User: I want to learn what makes a nanobody (VHH) better against a bacterial DUF4286 family protein. Residues are numbered sequentially along each chain as shown.

Target sequence: MSDLPEHMLIVTARVDPSVESEWNHWYDAVHLPEILDCPGFLDARRYVTAFDGQREYVTVYRLASPTALDGEIFNARRGWYQFAAHVTATVRAFTALKMETGS

Starting nanobody: QVQLVESGGGLVQPGGSLRLSCVASGFTFSTYPMNWFRQAPGKEREFVAGVVYGGTRTWYADSVKGRFTVSRDDAKNTVYLQMNSLKPEDTGVYYCKRDGYLFAPDLWGQGTQVTVSS

The two are predicted to dock like this:
């Protein structure tokens, strides 16, 4: 059946075109692996779409539990580093919604 | 009230030094990376320096490497920018920023003016 995460961290980002190629290389080669090596980060995938003439990127991280976000290692690694001026992002955590039964 | 307040700016001659401070109030920024930006008149804000939670990693714009040092004292909710060997091109308003995370939005300080001129 579905292999959808029970808990996830979703990062949406837009990046200035002037640094987009360098940012993607850094993200794929450096940042994503370092975050995935944090306790409680199980898997991740990056997605891209074009919208209104601009690209938008999404990273979905599968988490073991919401407490993965409390870890010292993760908090010492998160951030946009040299790209901070060029990235507009939203970071949100989600847990699978349980289906309500009868009332 | 959640805010960031920069201080320490001023007028200085080329080759001089300044030390900027950014104090957080209304939240604890020990789990946040903190960044310094600057903006010259008519230009976009540009990244200057940043430091991760715990202080173990720092990074700098190429234009300031070797001259500026970023640090933090998490017990005082303060991040610092030591600026040495200042040049006229360093002139601008300096801001500290906490990136948005989960339900906390982006937060910018009001800025402190640095002017480097002879």
């Amino acid at each position: 059946m579905s292999d959808l995460p029970e808990h996830m961290l979703i990062v949406t980002a837009r990046v200035d075109p002037s640094v987009e190629s360098e940012w993607n290389h850094w993200y794929d080669a450096v940042h994503l692996p370092e975050i995935l090596d944090c306790p409680g980060f199980l898997d991740a995938r990056r997605y891209v779409t074009a919208f209104d003439g601009q690209r938008e990127y999404v990273t979905v991280y599968r988490l073991a539990s919401p407490t993965a976000l409390d870890g010292e290692i993760f908090n010492a690694r998160r951030g946009w580093y040299q790209f901070a001026a060029h990235v507009t992002a939203t970071v949100r955590a989600f847990t699978a919604l349980k289906m309500e039964t009868g009332s | 009230q959640v805010q960031l307040v920069e201080s320490g700016g001023g007028l200085v001659q080329p080759g001089g030094s300044l030390r900027l401070s950014c104090v957080a109030s209304g939240f604890t920024f020990s789990t946040y990376p903190m960044n310094w930006f600057r903006q010259a008149p008519g230009k976009e804000r540009e990244f200057v320096a940043g430091v991760v939670y715990g202080g173990t990693r720092t990074w700098y714009a190429d234009s300031v490497k070797g001259r500026f040092t970023v640090s933090r004292d998490d017990a005082k909710n303060t991040v610092y920018l030591q600026m040495n060997s200042l040049k006229p091109e360093d002139t601008g308003v300096y801001y500290c920023k906490r990136d948005g995370y989960l339900f906390a939005p982006d937060l910018w300080g009001q800025g402190t003016q640095v002017t480097v001129s002879s």

How does this design sit on the target?

Reply: Mostly on the stretch from the target's Phe74 to His86, plus a neighbouring strand around Val91 to Ala93. In CDR1, binder Thr31 touches the target's Asn75 and Pro33 lies against Arg78. In CDR2, binder Tyr53 reaches Glu72, Asn75 and Ala76, Arg57 forms a salt bridge with Glu34, and Trp59 covers Tyr81 and Gln82. In CDR3, binder Tyr101 contacts Phe74, Arg78 and Val91, while Leu102 nestles against Leu69, Arg92 and Ala93. Nothing here was measured in a laboratory: the structures and the effects on binding are all computational predictions.

User: The first step is T31N, in CDR1. What happens?

Reply: The predicted effect is strongly negative, so the starting design stays the incumbent. Thr31 rests on the target's Asn75, and its backbone hydrogen-bonds to Arg78. Asn31 keeps the backbone bond but loses the Asn75 contact, and binder Tyr53 loses its hydrogen bond to Glu72. Perhaps the larger, more polar side chain suits this spot less well.

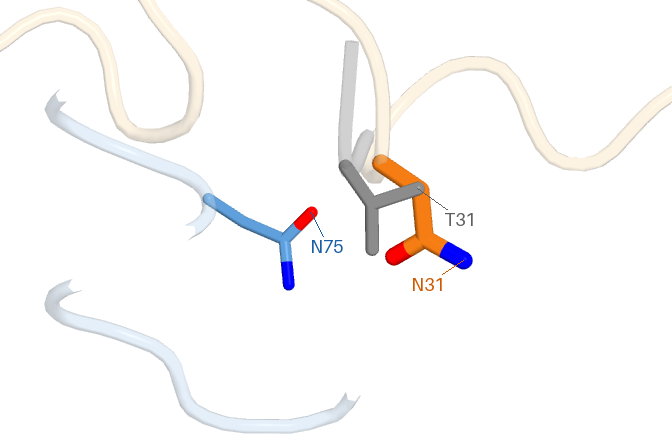
T31N beside the target's Asn75, with the old side chain in gray, the new one in orange and the target in blue. Each close-up shows one of several predicted models, with close polar atoms joined by dashes; some don't hold up in repeat predictions, and the text doesn't count them.

User: Next is Y53N, in CDR2. Does a smaller polar residue work there?

Reply: Again the predicted effect is strongly negative, and the incumbent is unchanged. Tyr53 hydrogen-bonds to the target's Glu72 and also lies against Asn75 and Ala76. With Asn53, the model finds no placement of the binder that can be trusted, so there are no new contacts to compare and the cause stays open.

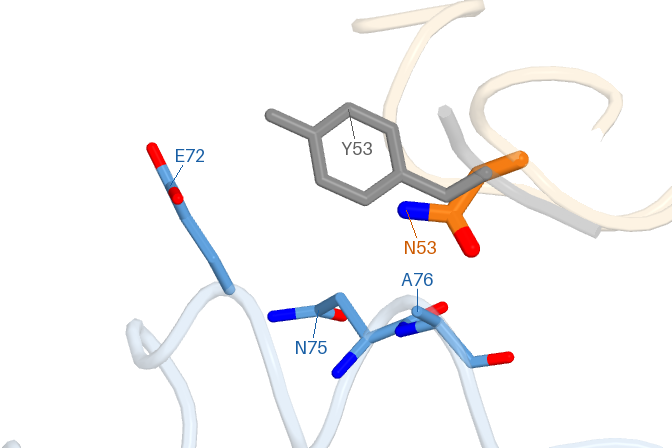
Y53N, drawn with the target's Glu72, Asn75 and Ala76.

User: What about L102E, which puts an acid in CDR3?

Reply: The predicted effect is negative, though less severely, and the incumbent holds. Leu102 fits against the target's Leu69, Arg92 and Ala93, and its backbone bonds to Val91 and Arg92. Glu102 keeps only the backbone pairing with Val91. Binder Tyr53 also loses its bond to Glu72. A likely reason is that a charged side chain is a poor substitute for a greasy one beside Leu69 and Ala93.

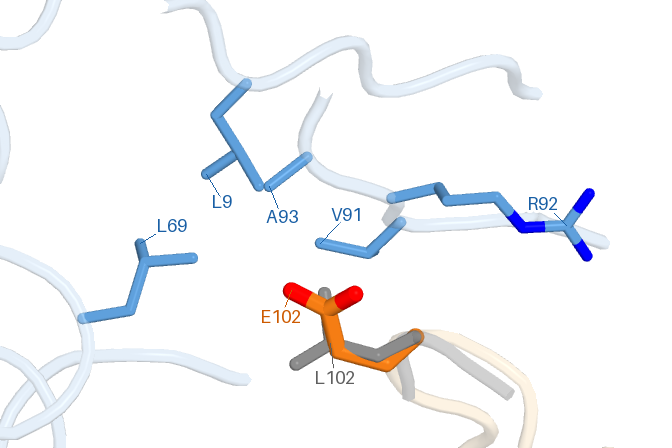
L102E, drawn with the target's Leu9, Leu69, Val91, Arg92 and Ala93.

User: The following step is P33A, a trim in CDR1. How does it fare?

Reply: Badly: the predicted effect is strongly negative, and the starting design remains the incumbent. Pro33 sits against the target's Arg78, whereas Ala33 makes no lasting contact. Losses spread to the binder's CDR2, where Val52 leaves Tyr81, Tyr53 drops its bond to Glu72 and Arg57 drops its bond to Tyr81. Alanine is probably too small to cover Arg78 as proline does.

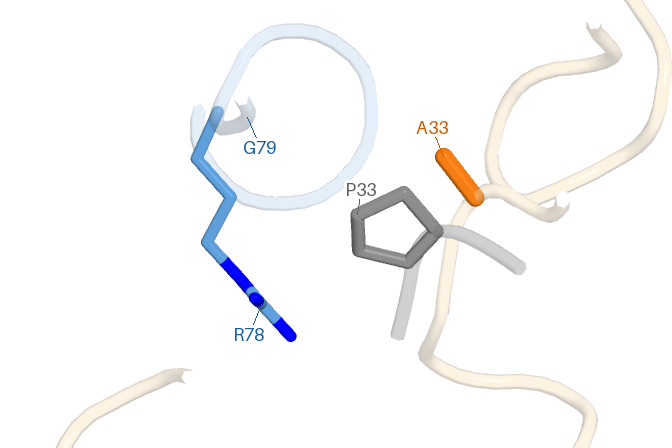
P33A, drawn with the target's Arg78 and Gly79.

User: R57N removes a positive charge from CDR2. What does that do?

Reply: The predicted effect is negative, so this mutation is not carried forward. Arg57 has a salt bridge with the target's Glu34 and a hydrogen bond to Tyr81, but it also lies near Arg77, which carries the same charge. Asn57 keeps only the contact with Tyr81. Elsewhere, binder Pro33 comes off Arg78 and Tyr53 loses its bond to Glu72. The lost salt bridge is a plausible cause, since asparagine has no charge to offer Glu34.

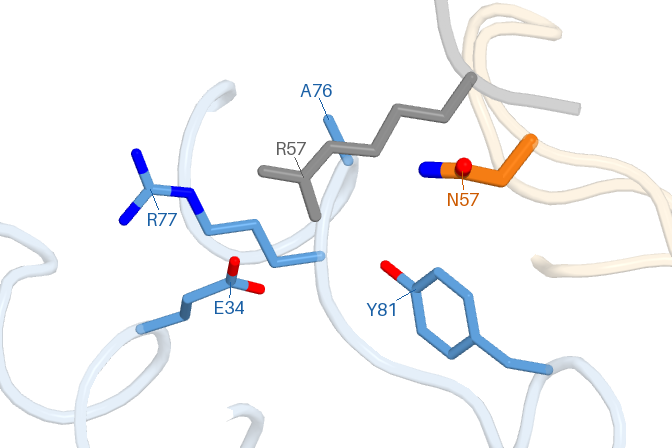
R57N, drawn with the target's Glu34, Ala76, Arg77 and Tyr81.

User: Now back to position 53, with Y53L. Is a greasy side chain enough?

Reply: Not according to the model, which gives a negative predicted effect and leaves the incumbent in place. Leu53 still touches the target's Glu72, Asn75 and Ala76, as Tyr53 does. The visible difference is the hydrogen bond to Glu72, which leucine's side chain cannot make. That may contribute, but the contacts don't prove it.

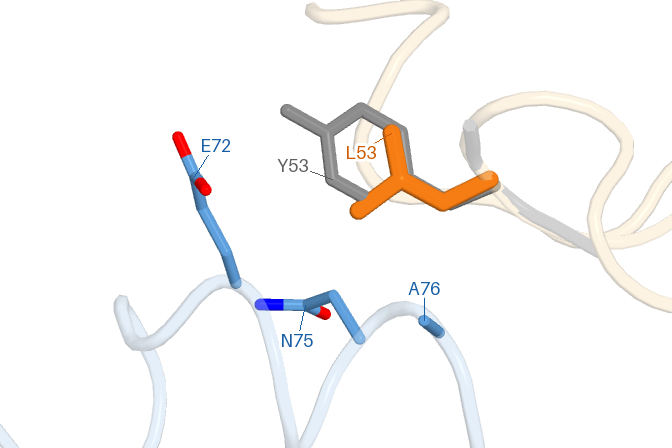
Y53L, drawn with the target's Glu72, Asn75 and Ala76.

User: D99P changes a CDR3 residue that has little contact with the target. Does it matter?

Reply: It matters a great deal, with a strongly negative predicted effect, and the incumbent stays. Asp99 only grazes the target's Trp80, yet with Pro99 the model offers no dependable binding pose. Proline is rigid, so it may disturb the shape of the loop rather than remove an important contact.

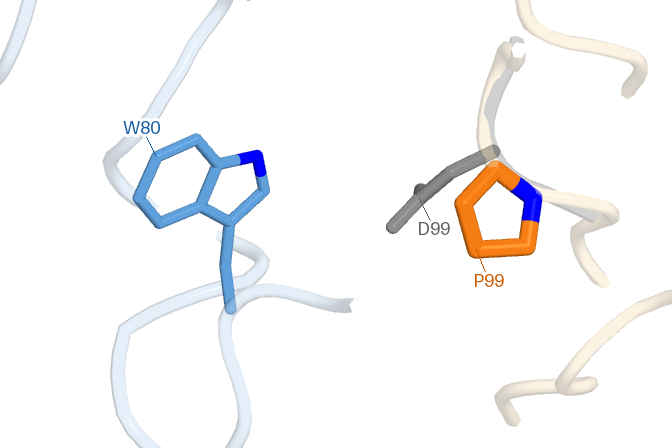
D99P, drawn with the target's Trp80.

User: L102I keeps position 102 greasy. What is the verdict?

Reply: The predicted effect is strongly negative, and the incumbent keeps Leu102. That residue's contacts with the target's Leu69, Arg92 and Ala93 have no counterpart to compare, because the Ile102 variant yields no reliable pose. Isoleucine is as hydrophobic as leucine but branches differently, so side-chain shape may count here as well as greasiness.

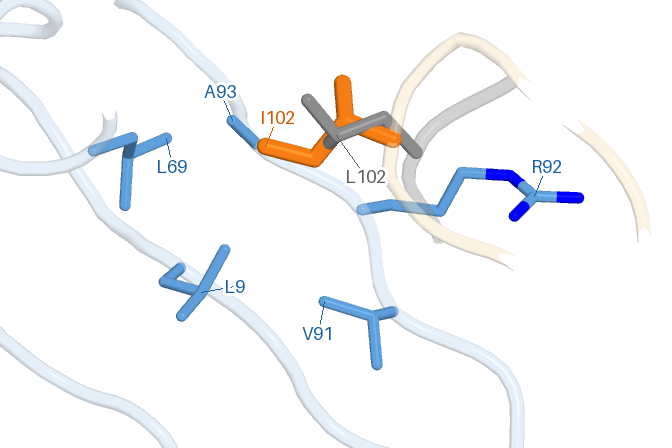
L102I, drawn with the target's Leu9, Leu69, Val91, Arg92 and Ala93.

User: Next comes N35V, at the CDR1 residue near the target's Ala84. What changes?

Reply: The predicted effect is strongly negative, so Asn35 is retained. It has only a glancing contact with the target's Ala84, and Val35 adds little beyond a similar touch on Tyr81. Binder Lys97 gains contact with Ala84, and Asp99 gains contact with Gly79 and a hydrogen bond to the backbone of Trp80. Against that, binder Tyr53 loses its bond to Glu72, Trp59 its bond to the backbone of Tyr81, and Tyr101 its contact with Val91. Valine may simply be too small to use this surface well.

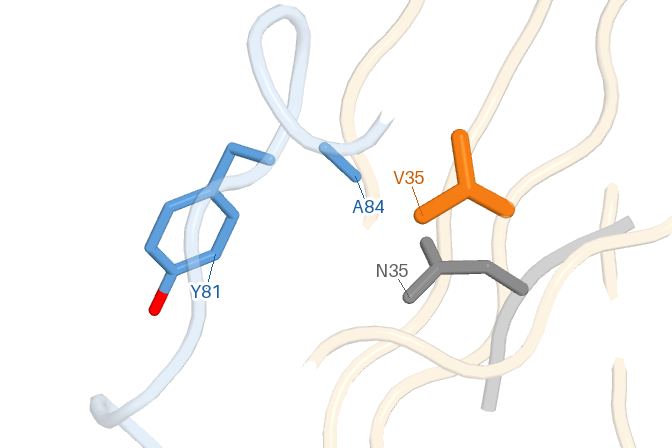
N35V, drawn with the target's Tyr81 and Ala84.

User: And N35W, with a much larger side chain at the same position?

Reply: Here the predicted effect is positive, and the design carrying Trp35 becomes the incumbent. In place of asparagine's slight touch, Trp35 lies across the target's Gly79, Tyr81 and Ala84. Binder Phe47 now meets Tyr81, and Lys97 contacts Ala84 and hydrogen-bonds to its backbone. The price is Tyr53's bond to Glu72, Trp59's bond to the backbone of Tyr81 and Leu102's contact with Arg92. A broad aromatic ring probably covers this surface better than a small side chain.

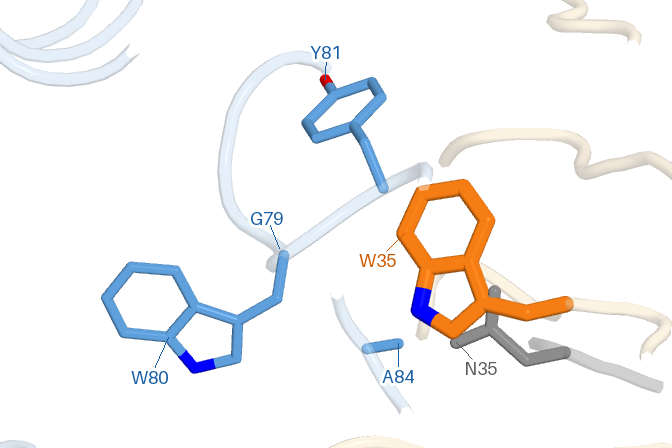
N35W, drawn with the target's Gly79, Trp80, Tyr81 and Ala84.

User: With Trp35 in place, the next step is Y53T. How does it compare?

Reply: It compares poorly: the predicted effect is negative, and the Trp35 design remains the incumbent. There, Tyr53 touches the target's Glu72, Asn75 and Ala76. Thr53 keeps contact with Asn75 and hydrogen-bonds to the backbone of Asn75 and Ala76. Binder Leu102 also regains Arg92, and Arg57 is no longer close to the like-charged Arg77. Those look like gains, so the contacts don't explain the result.

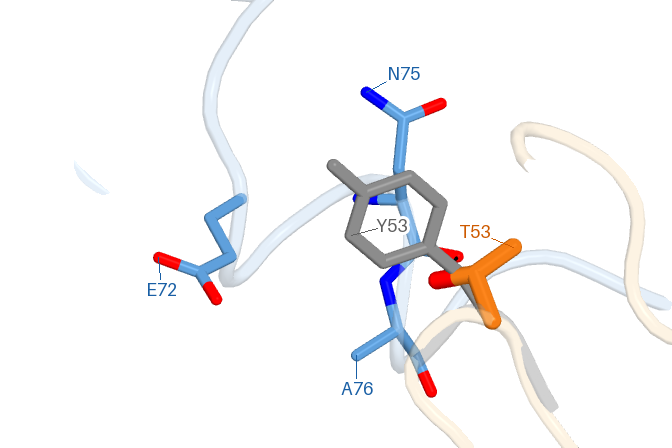
Y53T, drawn with the target's Glu72, Asn75 and Ala76.

User: D99N removes a charge but barely changes the size. Is that tolerated?

Reply: No, the predicted effect is strongly negative, and Asp99 stays in the incumbent. In that design, Asp99 rests on the target's Trp80 and hydrogen-bonds to its backbone. With Asn99 the binder adopts a different pose, in which this side chain bonds to the backbone of Ala76 and Arg78 instead. The lost negative charge may be what unsettles the original arrangement.

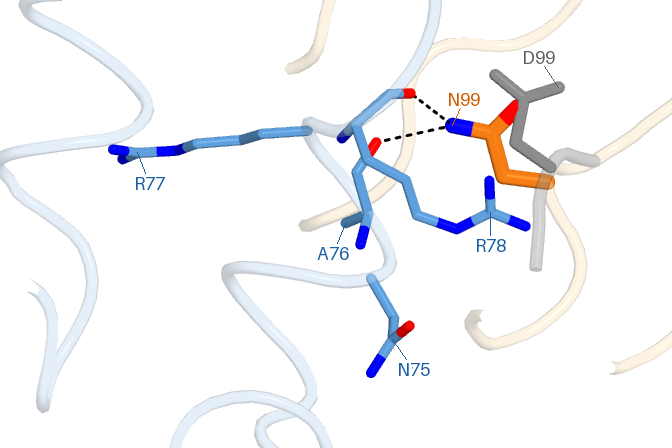
D99N, with the old binder laid onto the new pose and the target's Asn75, Ala76, Arg77 and Arg78 drawn.

User: What does Y101S do in CDR3?

Reply: The predicted effect is strongly negative, so the incumbent is unaltered. Tyr101 spans the target's Phe74, Arg78 and Val91. Ser101 leaves the model without a credible pose. Serine is small and has no aromatic ring, so it probably can't cover those three residues.

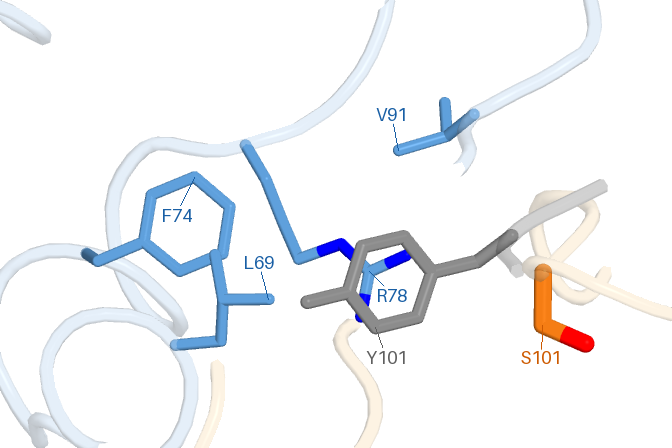
Y101S, drawn with the target's Leu69, Phe74, Arg78 and Val91.

User: D99E keeps the negative charge and lengthens the side chain. Does that help?

Reply: The predicted effect is negative, though milder than for the other mutations tried at this position, and the incumbent keeps Asp99. Glu99 still contacts the target's Trp80 and bonds to its backbone, and it also reaches Gly79 and Ala84. Meanwhile, binder Lys97 loses its contact with Ala84. The extra length may crowd that neighbour.

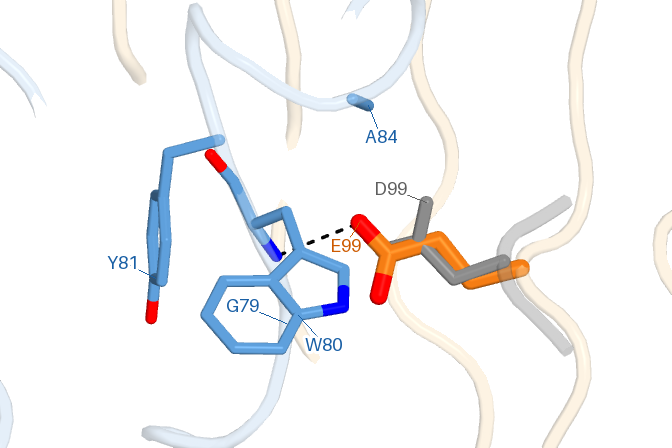
D99E, drawn with the target's Gly79, Trp80, Tyr81 and Ala84.

User: P33R goes larger at position 33, where alanine went smaller. What is the outcome?

Reply: The predicted effect is strongly negative, and Pro33 stays. Proline lies against the target's Arg78, but Arg33 gives no pose worth relying on. A second positive charge facing Arg78 would be expected to repel it, which may be part of the trouble.

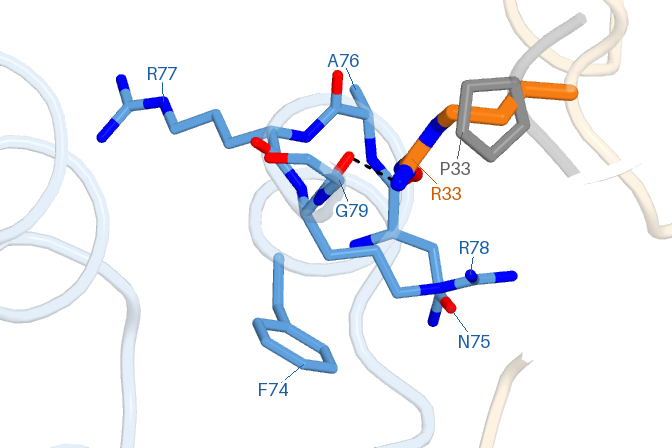
P33R, drawn with the target's Phe74, Asn75, Ala76, Arg77, Arg78 and Gly79.

User: F103Y adds a hydroxyl group at the end of the CDR3 contacts. Any difference?

Reply: Essentially none: the predicted effect is neutral, and the incumbent carries on with Phe103. Both phenylalanine and tyrosine rest on the target's Arg92. The shared aromatic ring probably does most of the work, with the hydroxyl adding little.

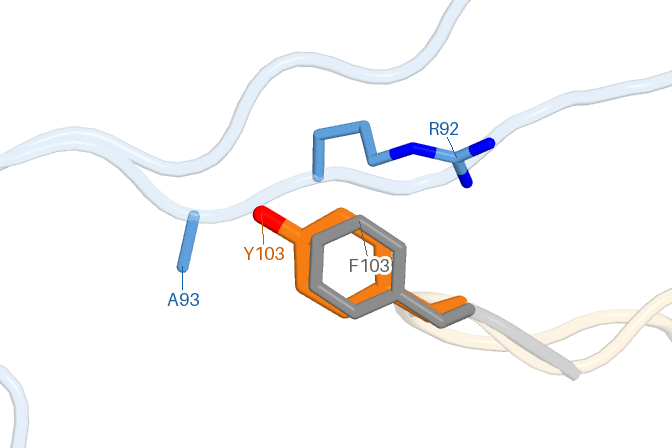
F103Y, drawn with the target's Arg92 and Ala93.

User: Position 53 again, this time Y53K. How does lysine do?

Reply: The predicted effect is strongly negative, so the incumbent keeps Tyr53. Lys53 still touches the target's Asn75 and Ala76 but loses Glu72, while binder Tyr32 gains contact with Arg78. An extra positive charge may be unwelcome in a region that already holds the target's Arg77 and Arg78.

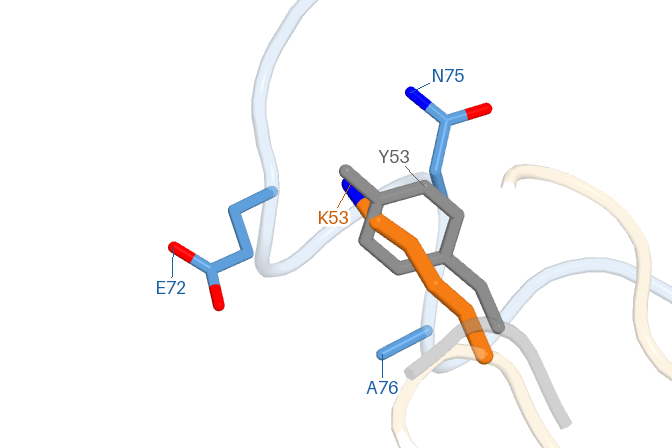
Y53K, drawn with the target's Glu72, Asn75 and Ala76.

User: Y53G strips that side chain away altogether. What then?

Reply: The predicted effect is positive, and the design with both Trp35 and Gly53 is the new incumbent. Gly53 merely brushes the target's Asn75 and Ala76, where Tyr53 also touched Glu72. Around it, binder Thr31 regains Asn75, Tyr32 reaches Arg78, and Arg57 moves away from the like-charged Arg77. Removing the bulk may let CDR1 settle closer. The last two changes can't be the whole story, since lysine also brought the Tyr32 contact and threonine also moved Arg57 away.

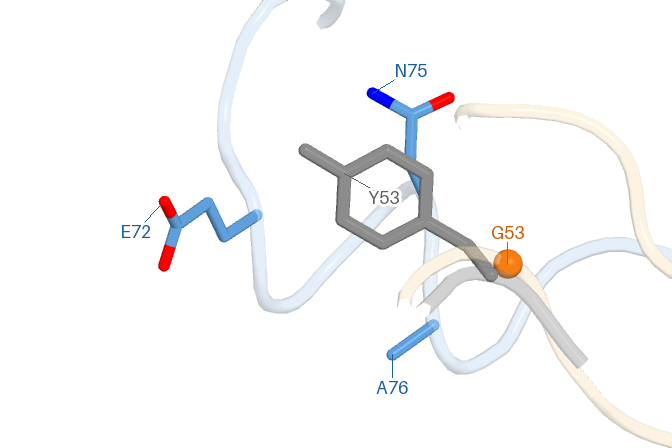
Y53G, drawn with the target's Glu72, Asn75 and Ala76.

User: Then Y101H, which swaps one ring for another. Does the interface hold?

Reply: It doesn't: the predicted effect is strongly negative, and the incumbent stands. Tyr101 contacts the target's Phe74, Arg78 and Val91, while His101 leaves no pose the model supports. Histidine is aromatic but smaller and more polar than tyrosine, so a ring alone may not be enough.

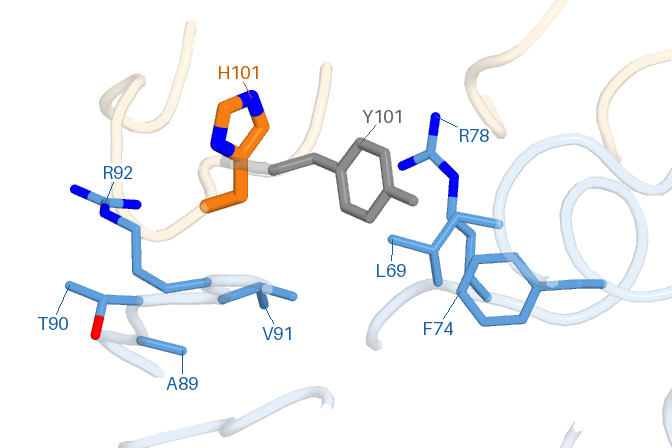
Y101H, laid onto the earlier design's pose, with the target's Leu69, Phe74, Arg78, Ala89, Thr90, Val91 and Arg92 drawn.

User: So which design comes out on top?

Reply: The one carrying N35W and Y53G. Its predicted effect relative to the start is positive, and its modelled interface is well defined, though whether it really binds is unknown.

Final nanobody: QVQLVESGGGLVQPGGSLRLSCVASGFTFSTYPMWWFRQAPGKEREFVAGVVGGGTRTWYADSVKGRFTVSRDDAKNTVYLQMNSLKPEDTGVYYCKRDGYLFAPDLWGQGTQVTVSS

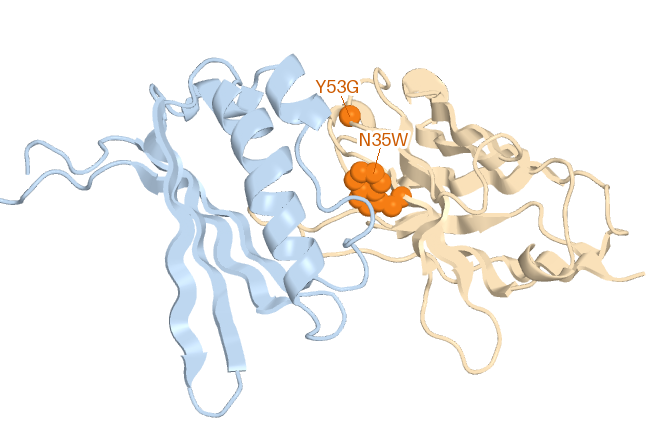
The whole final complex, with the target in pale blue, the binder in pale orange and the side chains that differ from the start as orange spheres.

User: What does this target want from a binder?

Reply: The predictions favor a broad aromatic side chain at binder position 35, where tryptophan covers the target's Gly79, Tyr81 and Ala84 and valine falls short. At position 101 they favor tyrosine against Phe74, Arg78 and Val91; neither serine nor histidine replaces it. Position 102 does best with leucine near Val91 and Arg92, since both an acid and the differently branched isoleucine do worse. Position 103 accepts phenylalanine or tyrosine against Arg92.

Among the polar contacts, the predictions favor arginine at position 57, paired with the target's Glu34, and aspartate at position 99, bonded to the backbone of Trp80. Asparagine, proline and the longer glutamate all lose ground at 99. In CDR1, they favor threonine over asparagine at position 31 and a compact proline at position 33, facing Arg78.

Position 53 is the puzzle. With Trp35 present, glycine is preferred to tyrosine, while threonine and lysine do worse. Asparagine and leucine also did worse than tyrosine, but they were tried before Trp35 arrived, and glycine was never tested without it. The preference for glycine may therefore depend on that partner.

What to avoid, on these predictions, is added positive charge near the target's Arg77 and Arg78, an acid in place of Leu102, and small replacements for Pro33 or Tyr101. More contacts are not a sure guide either: Glu99 gained some and still fell behind, while Gly53 gave some up and moved ahead.